Designing an antibody Fv against a response regulator receiver domain

The surface covered by this antibody lay on a response regulator receiver domain-containing protein from Hydrobacter penzbergensis. It spanned several helices and adjoining loops, mixing charged side chains with hydrophobic patches. All structures here were predicted, and every outcome came from evaluating those models, not from measurement.

Target sequence: MTVNILIADDDEVMLQIIRSVLSRGKGFQLFIARNGKEAIQIKEKNKIDLVITDLMMPYANGFEVISAFRRDPETAGVPVVIVSSIGNEEAVIEGFKLGADDFIQKPIQVGEFMSRINRLLAKSSTNLP

Starting Fv: VH: QVQLKESGPGLVAPSQSLSITCTVSGFFLTFRTVNWVRQPPGKGLEWLGMIDWNGEKVYNSALKSRLSISKDNSKSQVFLKMNSLHTDDTARYYCARHIALIFEYWGQGTTLTVSS VL: DIQMTQSPASLSASVGETVTITCRASGNIDFTLAWYQQKQGKSPQLLVYYTKKLADGVPSRFSGSGSGTQYSLKINSLQPEDFGSYYCQHNEDYRPTFGGGTKLEIK

Structure prediction before any mutation:
């Protein structure tokens, strides 16, 4: 019924954009993390159905987030989407090696973003309304 | 295939400086944090400091004035330097990879003896 | 800095017994508590992370628990290979500290 989405990014403007875009969807509950430690804390206290993470965060980066989800059998199948800028191609490749499911380039395009999110949620049949 | 290996001088006189190298493989230092930990003979583990993926450093507060951590991403090497050695600095020195807040992989350690 | 007080410092037990090792933190360390096992002459190995999650390959006879400032590691049905030293460690603030250690000796 409710789809729980974790959003990890240290950029408040990006967080507001993603929050605004996702609020147009029905049945989403959003969890906001401003660094990797907060993201892992939210993961440990809540059932998360999809993760949207930046890679380049100042204290704990997106690699920490991806790794935390993939090492835990209970969350190893949770879709993870990287949202990152063009200048970080090597980092994005490493994110895919760690188990990210998709990459969306900043700035996000609303239609493309939502299409990619919905596709990942559809693949995770346990979580789609 | 993640591996970390420490190498150092083995024996150093008091008041001199220590330099230990951690050589890593199976991952890139541009994406991961490496920590230094030591263990005096018969005693517990003491965290010394870390250098993160972005090159930021955090040190044990009690040792901060004597420690310097640096790295060379292209050579896959992390360096620990410690000045003004005392005999109490005799210990086994480890590097360990930090991932998701935990020390998942450890090197074998290298022993430093500080003796005249 | 957050200090970890680990007890007991040493423990002797027979094969098949259940033992418990405790750590108390001087401040809230949330979920960040880990346990490491160290065999004589070897490097520490991750045993438990995030308070209660077992590292890969760790037998289910090990369990971690706790919250806030009090944490425990329990070993059910102790086996000969479980002897060695055990350390708790927090990473709440990227300034991890270790407990003083517990040396577990098997009778």
């Amino acid at each position: 019924m409710t789809v729980n989405i974790l959003i990890a990014d240290d950029d408040e403007v990006m967080l507001q954009i993603i929050r605004s875009v996702l609020s147009r969807g029905k049945g989403f509950q959003l969890f906001i993390a401003r660094n990797g430690k907060e993201a892992i804390q939210i993961k440990e206290k809540n059932k998360i159905d999809l993760v949207i993470t930046d890679l380049m965060m100042p204290y704990a980066n997106g690699f920490e987030v991806i790794s935390a989800f993939r090492r835990d059998p209970e969350t190893a199948g949770v879709p993870v989407v990287i949202v990152s800028s063009i200048g970080n191609e090597e980092a994005v490749i490493e994110g895919f090696k760690l188990g990210a499911d998709d990459f969306i380039q900043k700035p996000i395009q609303v239609g493309e973003f939502m299409s990619r999110i919905n596709r990942l949620l559809a693949k995770s049949s346990t979580n789609l309304p | 295939q993640v591996q970390l290996k420490e190498s150092g001088p083995g024996l150093v006189a008091p008041s001199q400086s220590l330099s230990i190298t951690c050589t890593v493989s199976g991952f890139f230092l541009t994406f991961r944090t490496v920590n230094w930990v030591r263990q005096p003979p018969g005693k517990g583990l003491e965290w010394l400091g870390m250098i993160d993926w972005n090159g930021e450093k955090v040190y044990n507060s009690a040792l901060k004035s004597r420690l310097s951590i640096s790295k060379d991403n292209s050579k896959s090497q992390v360096f620990l330097k410690m000045n003004s050695l005392h005999t109490d600095d005799t210990a086994r020195y480890y590097c360990a990879r930090h991932i998701a807040l935990i020390f998942e992989y450890w090197g074998q350690g290298t022993t430093l003896t500080v003796s005249s | 800095d957050i200090q970890m007080t680990q007890s007991p410092a040493s423990l002797s037990a027979s094969v098949g017994e259940t033992v418990t090792i405790t750590c108390r933190a001087s401040g809230n360390i949330d979920f960040t508590l880990a346990w490491y096992q160290q065999k004589q002459g070897k490097s520490p190995q991750l045993l438990v992370y995030y308070t209660k999650k077992l590292a890969d390959g760790v037998p289910s006879r090990f369990s971690g628990s706790g919250s806030g400032t009090q944490y425990s590691l329990k070993i059910n049905s102790l086996q000969p290979e479980d002897f060695g030293s055990y350390y708790c460690q927090h990473n709440e603030d990227y300034r991890p500290t270790f407990g003083g250690g517990t040396k577990l000796e098997i009778k």

Numbering runs sequentially along each chain, not by an antibody scheme. Initially the heavy chain reached target Met56, Asn61, the helical stretch from Phe63 to Arg71, and Ala91 and Glu94. The light chain mainly covered the target helix from Lys37 to Lys45, plus Tyr59, Arg71 and Asp72. Each trial was compared with the baseline, the best design up to then.

Trial 1. Heavy N54A with light P96A underperformed the baseline in silico by a wide margin. Neither heavy Asn54 in CDR-H2 nor light Pro96 in CDR-L3 had steadily contacted the target, yet the variant could not be placed reliably. Contacts did not explain this, though altered loop shape might. The pair was dropped.

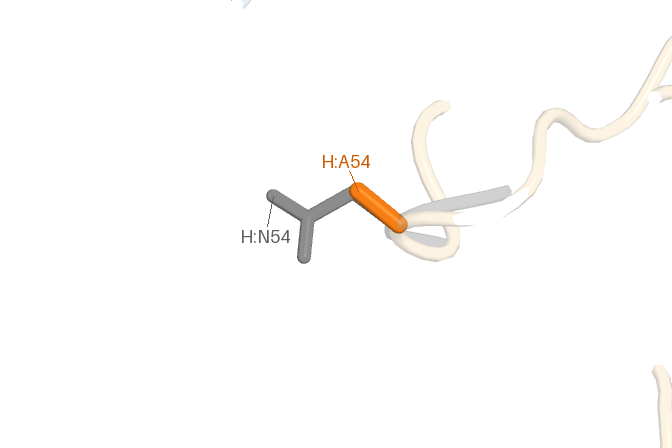
Heavy N54A, overlaid on the earlier pose, with the old side chain gray, the new one orange and no target residue (blue in other close-ups) near enough to draw. Each close-up shows one of several predicted models, with close polar atoms joined by dashes; the text counts only contacts that most of the models share.

Trial 2. Heavy R32Y, in CDR-H1, outperformed the baseline in silico and was kept. The arginine had hydrogen-bonded to target Ser67, whereas the tyrosine lay against target Glu94 and hydrogen-bonded to it. Heavy Ile99 also gained contact with target Glu64, and heavy Leu101 with target Lys37. The benefit may have come from engaging Glu94 or from this wider settling.

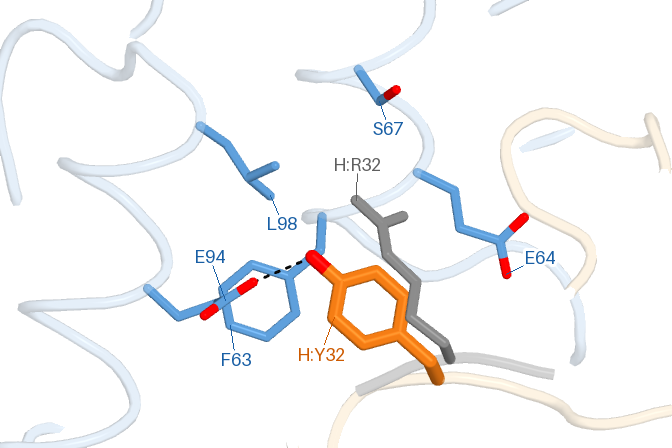
Heavy R32Y with target Phe63, Glu64, Ser67, Glu94 and Leu98.

Trial 3. With light K53N, in CDR-L2, the design underperformed in silico, so the lysine stayed. It had formed salt bridges with target Glu44 and Asp72, which the shorter, neutral asparagine only grazed. Those bridges apparently outweighed any repulsion from nearby target Lys43.

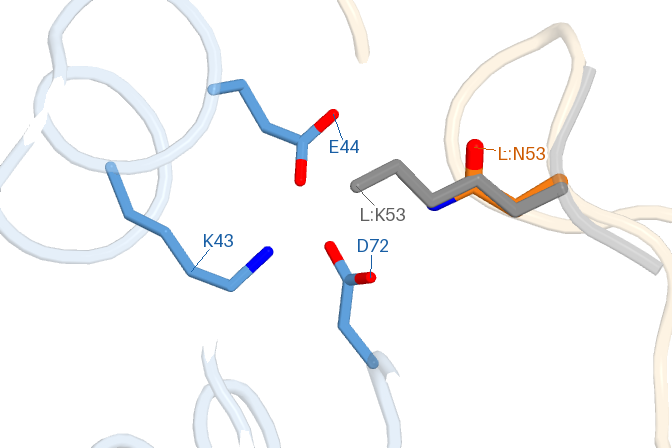
Light K53N with target Lys43, Glu44 and Asp72.

Trial 4. Heavy H98L and heavy E104D, both in CDR-H3, outperformed in silico and entered the baseline. Leucine, like histidine, only brushed target Glu64, and the shorter aspartate preserved the salt bridge to target Arg71. Light Lys53 settled against target Glu44, while heavy Met50, Ala100 and Ile102 lost packing with target Tyr59, Ala68 and Arg71, respectively. These shifts offered no clear explanation, and neither mutation could be credited alone.

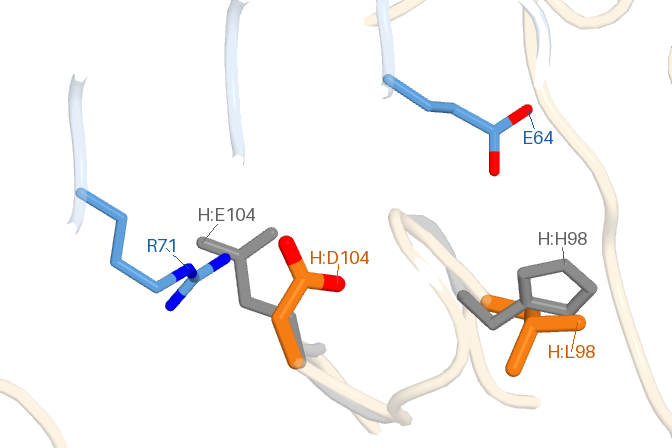
Heavy E104D and H98L with target Glu64 and Arg71.

Trial 5. Heavy F28K plus heavy I102D underperformed in silico and was discarded. Position 28 in CDR-H1 remained at the fringe of target Glu90. In CDR-H3, Asp102 gained a salt bridge to target Arg71, but heavy Asp104 lost its own, suggesting that the acids competed. Light Lys53 gained a bridge to target Glu74, while light Phe31 lost contact with target Ile40 and Gln41.

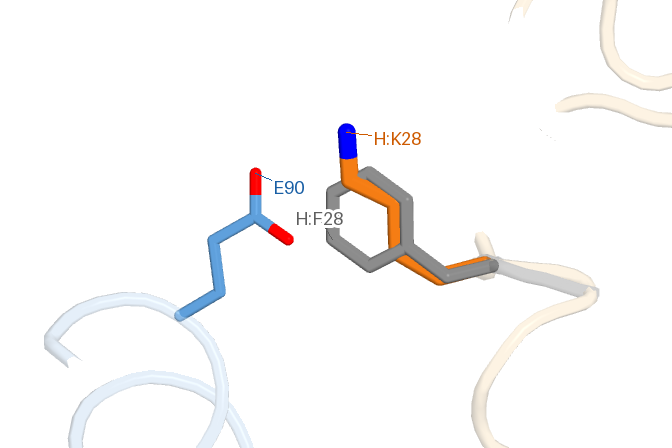
Heavy F28K with target Glu90.

Trial 6. Combining heavy W53F with heavy I99D gave a design that outperformed in silico and became the baseline. In CDR-H2, the smaller ring still rested against target Met56 and Asn61. In CDR-H3, Ile99 had lain against target Glu64 and Ser67; aspartate hydrogen-bonded to Ser67 and formed a salt bridge with target Arg71, despite Glu64's like charge nearby. Heavy Ala100 and Ile102 recovered their packing, while heavy Tyr32 lost some. Which mutation helped was unresolved.

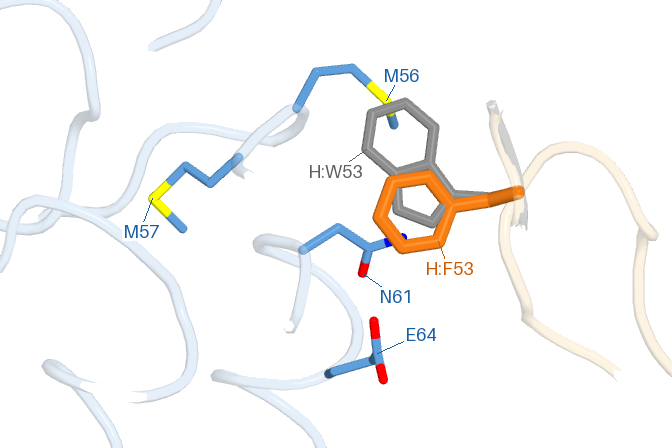
Heavy W53F with target Met56, Met57, Asn61 and Glu64.

Trial 7. Heavy T30K roughly matched the baseline in silico and was not adopted. This CDR-H1 threonine had no steady partner, and lysine added a salt bridge to target Glu90. Such a pairing may gain little because both charges already interact well with water.

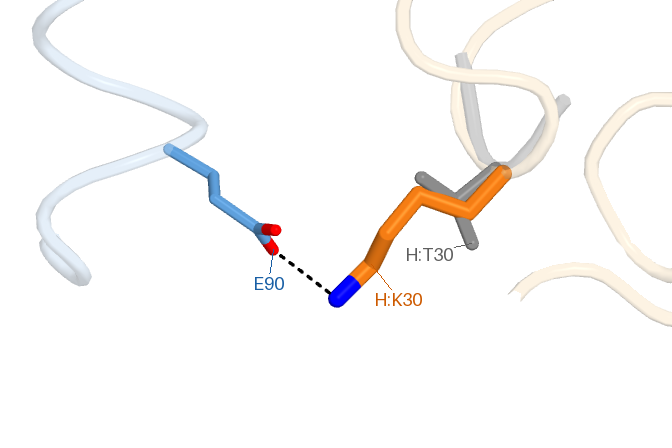
Heavy T30K with target Glu90.

Trial 8. Heavy D99V made little difference in silico, and aspartate remained. Valine gave up the bonds to target Ser67 and Arg71, but nestled against target Glu64 without repulsion. Heavy Tyr32 regained packing with target Phe63 and Glu94, while heavy Ala100 left target Ala68. The exchanges seemed to balance, so the salt bridge from position 99 was dispensable.

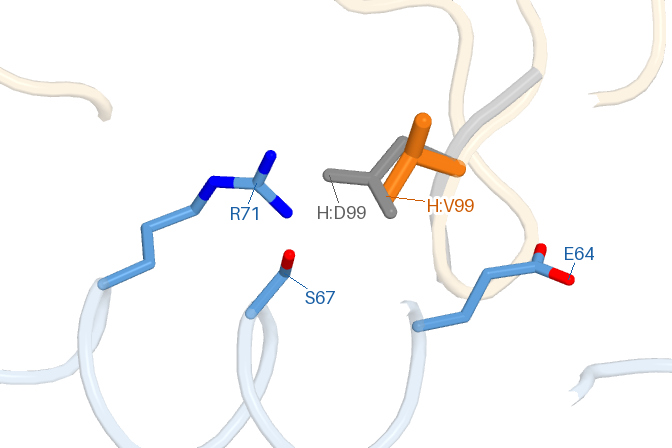
Heavy D99V with target Glu64, Ser67 and Arg71.

Trial 9. Heavy L101V, in CDR-H3, underperformed sharply in silico and was rejected. Leucine had only skimmed target Lys37, and valine had no steady partner. However, neighbouring heavy Ala100 lost its packing against target Glu64 and Ala68. The shorter, beta-branched side chain may have disturbed the loop's seating.

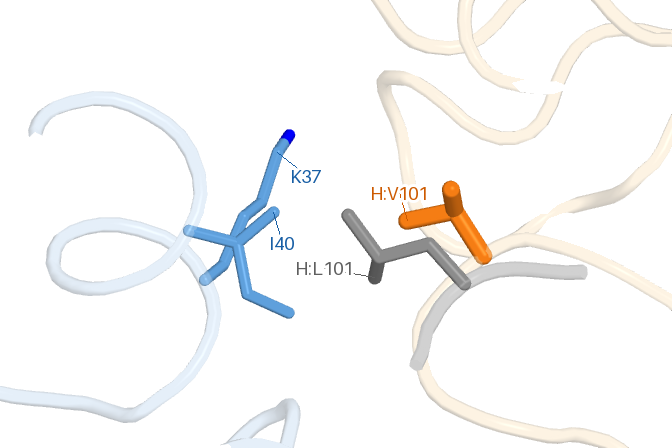
Heavy L101V with target Lys37 and Ile40.

Trial 10. The reversion heavy Y32R ran about level in silico, leaving tyrosine in place. Arginine now formed a salt bridge with target Glu94, replacing tyrosine's hydrogen bond, whereas in the starting design it had bonded to target Ser67. Reaching Glu94 therefore seemed to matter more than which residue did so.

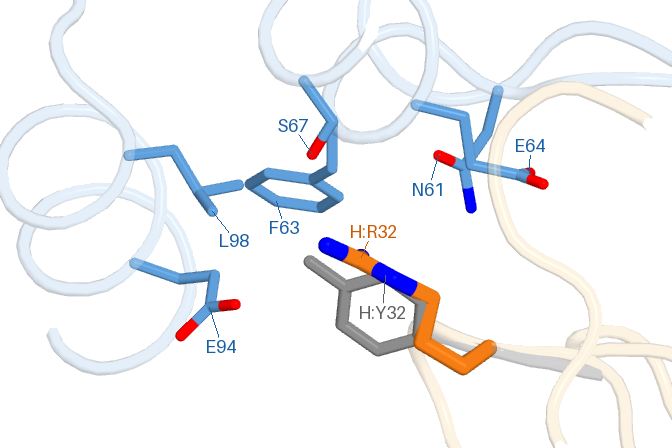
Heavy Y32R with target Asn61, Phe63, Glu64, Ser67, Glu94 and Leu98.

Trial 11. Heavy T30K with heavy I102L performed much like the baseline in silico and was set aside. Lysine again paired with target Glu90, this time also lying against it. Leucine took over isoleucine's contact with target Arg71, whose long side chain apparently accommodated either shape.

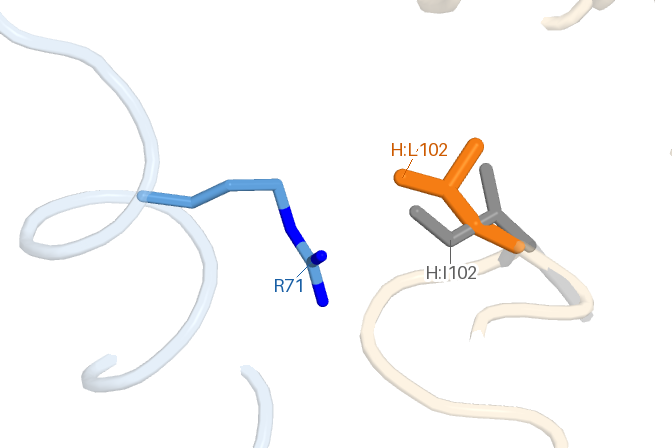
Heavy I102L with target Arg71.

Trial 12. Heavy V58A with light P96A was about neutral in silico and was not retained. Neither position, in CDR-H2 and CDR-L3, steadily contacted the target before or after. Light-chain contacts shifted, with Asp30 trading target Gln41 and Lys45 for Lys37. Tolerance of P96A here cast suspicion on heavy N54A in trial 1, although the backgrounds differed.

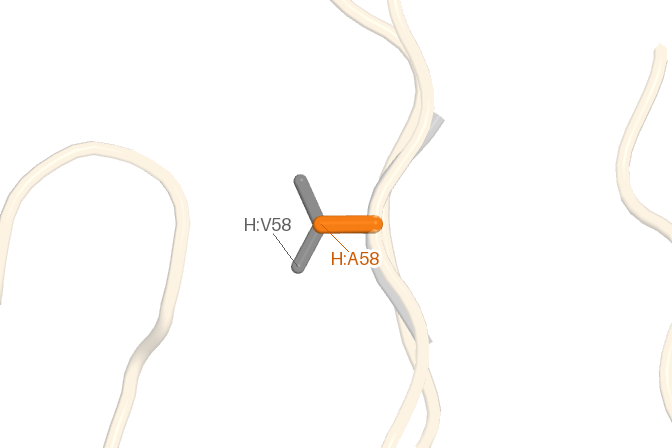
Heavy V58A, with no target residue near enough to draw.

Trial 13. Heavy F31K with light Y94P underperformed in silico and was dropped. In CDR-H1, lysine kept most of phenylalanine's contacts and formed a salt bridge with target Glu90, but lost target Ala91. In CDR-L3, tyrosine had lain against target Lys37 and Tyr59, hydrogen-bonding to the latter's backbone; proline did neither. Light Glu92 also lost its backbone bond to Lys37. Removing either ring could have caused the decline.

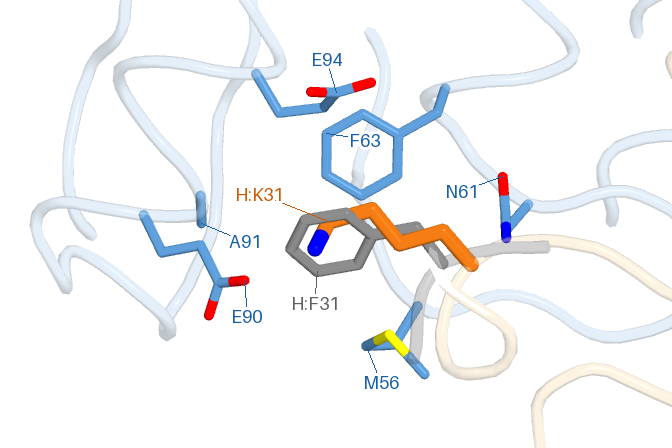
Heavy F31K with target Met56, Asn61, Phe63, Glu90, Ala91 and Glu94.

Trial 14. Heavy Y32F and heavy D99E together underperformed in silico, so the baseline stood. Lacking the hydroxyl, phenylalanine lost the bond to target Glu94 and lay against target Phe63 and Glu64. Glutamate kept the bonds to target Ser67 and Arg71, but heavy Ala100 and Ile102 lost packing. Either the missing hydroxyl or the longer acid may have been responsible.

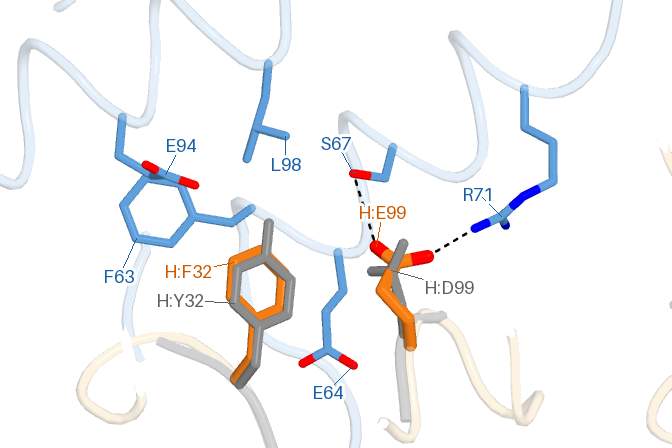
Heavy D99E and Y32F with target Phe63, Glu64, Ser67, Arg71, Glu94 and Leu98.

The best design came from trial 6 and carried heavy R32Y, W53F, H98L, I99D and E104D, with the light chain unchanged. It far outperformed the start in silico, with a confidently predicted interface.

Final Fv: VH: QVQLKESGPGLVAPSQSLSITCTVSGFFLTFYTVNWVRQPPGKGLEWLGMIDFNGEKVYNSALKSRLSISKDNSKSQVFLKMNSLHTDDTARYYCARLDALIFDYWGQGTTLTVSS VL: DIQMTQSPASLSASVGETVTITCRASGNIDFTLAWYQQKQGKSPQLLVYYTKKLADGVPSRFSGSGSGTQYSLKINSLQPEDFGSYYCQHNEDYRPTFGGGTKLEIK

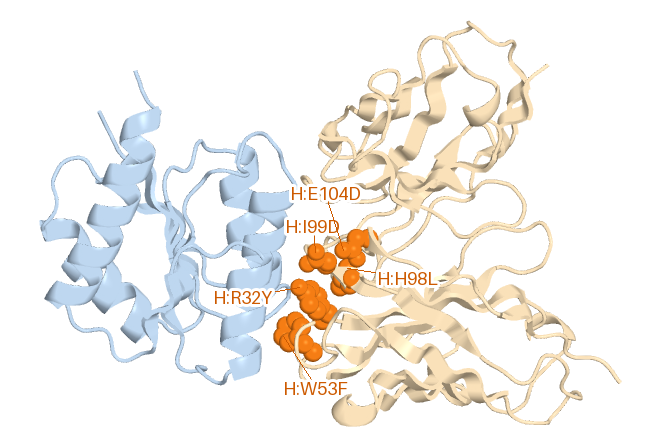
The final complex, with the target pale blue, the binder pale orange and side chains differing from the start as orange spheres.

Overall, the predictions favored tyrosine or arginine at heavy 32 reaching target Glu94, and lysine at light 53 between target Glu44 and Asp72. Around target Arg71, they favored aspartate at heavy 104, isoleucine or leucine at heavy 102, and aspartate or valine at heavy 99. Aromatic rings at heavy 31 and 53 and light 31, 49, 50 and 94 supplied much of the modelled packing, though none was tested alone. The predictions argued against replacing heavy Leu101 with valine or neutralizing light Lys53 and, less firmly, against altering heavy Asn54 or adding an acid at heavy 102. Extra salt bridges to target Glu90 brought no predicted gain.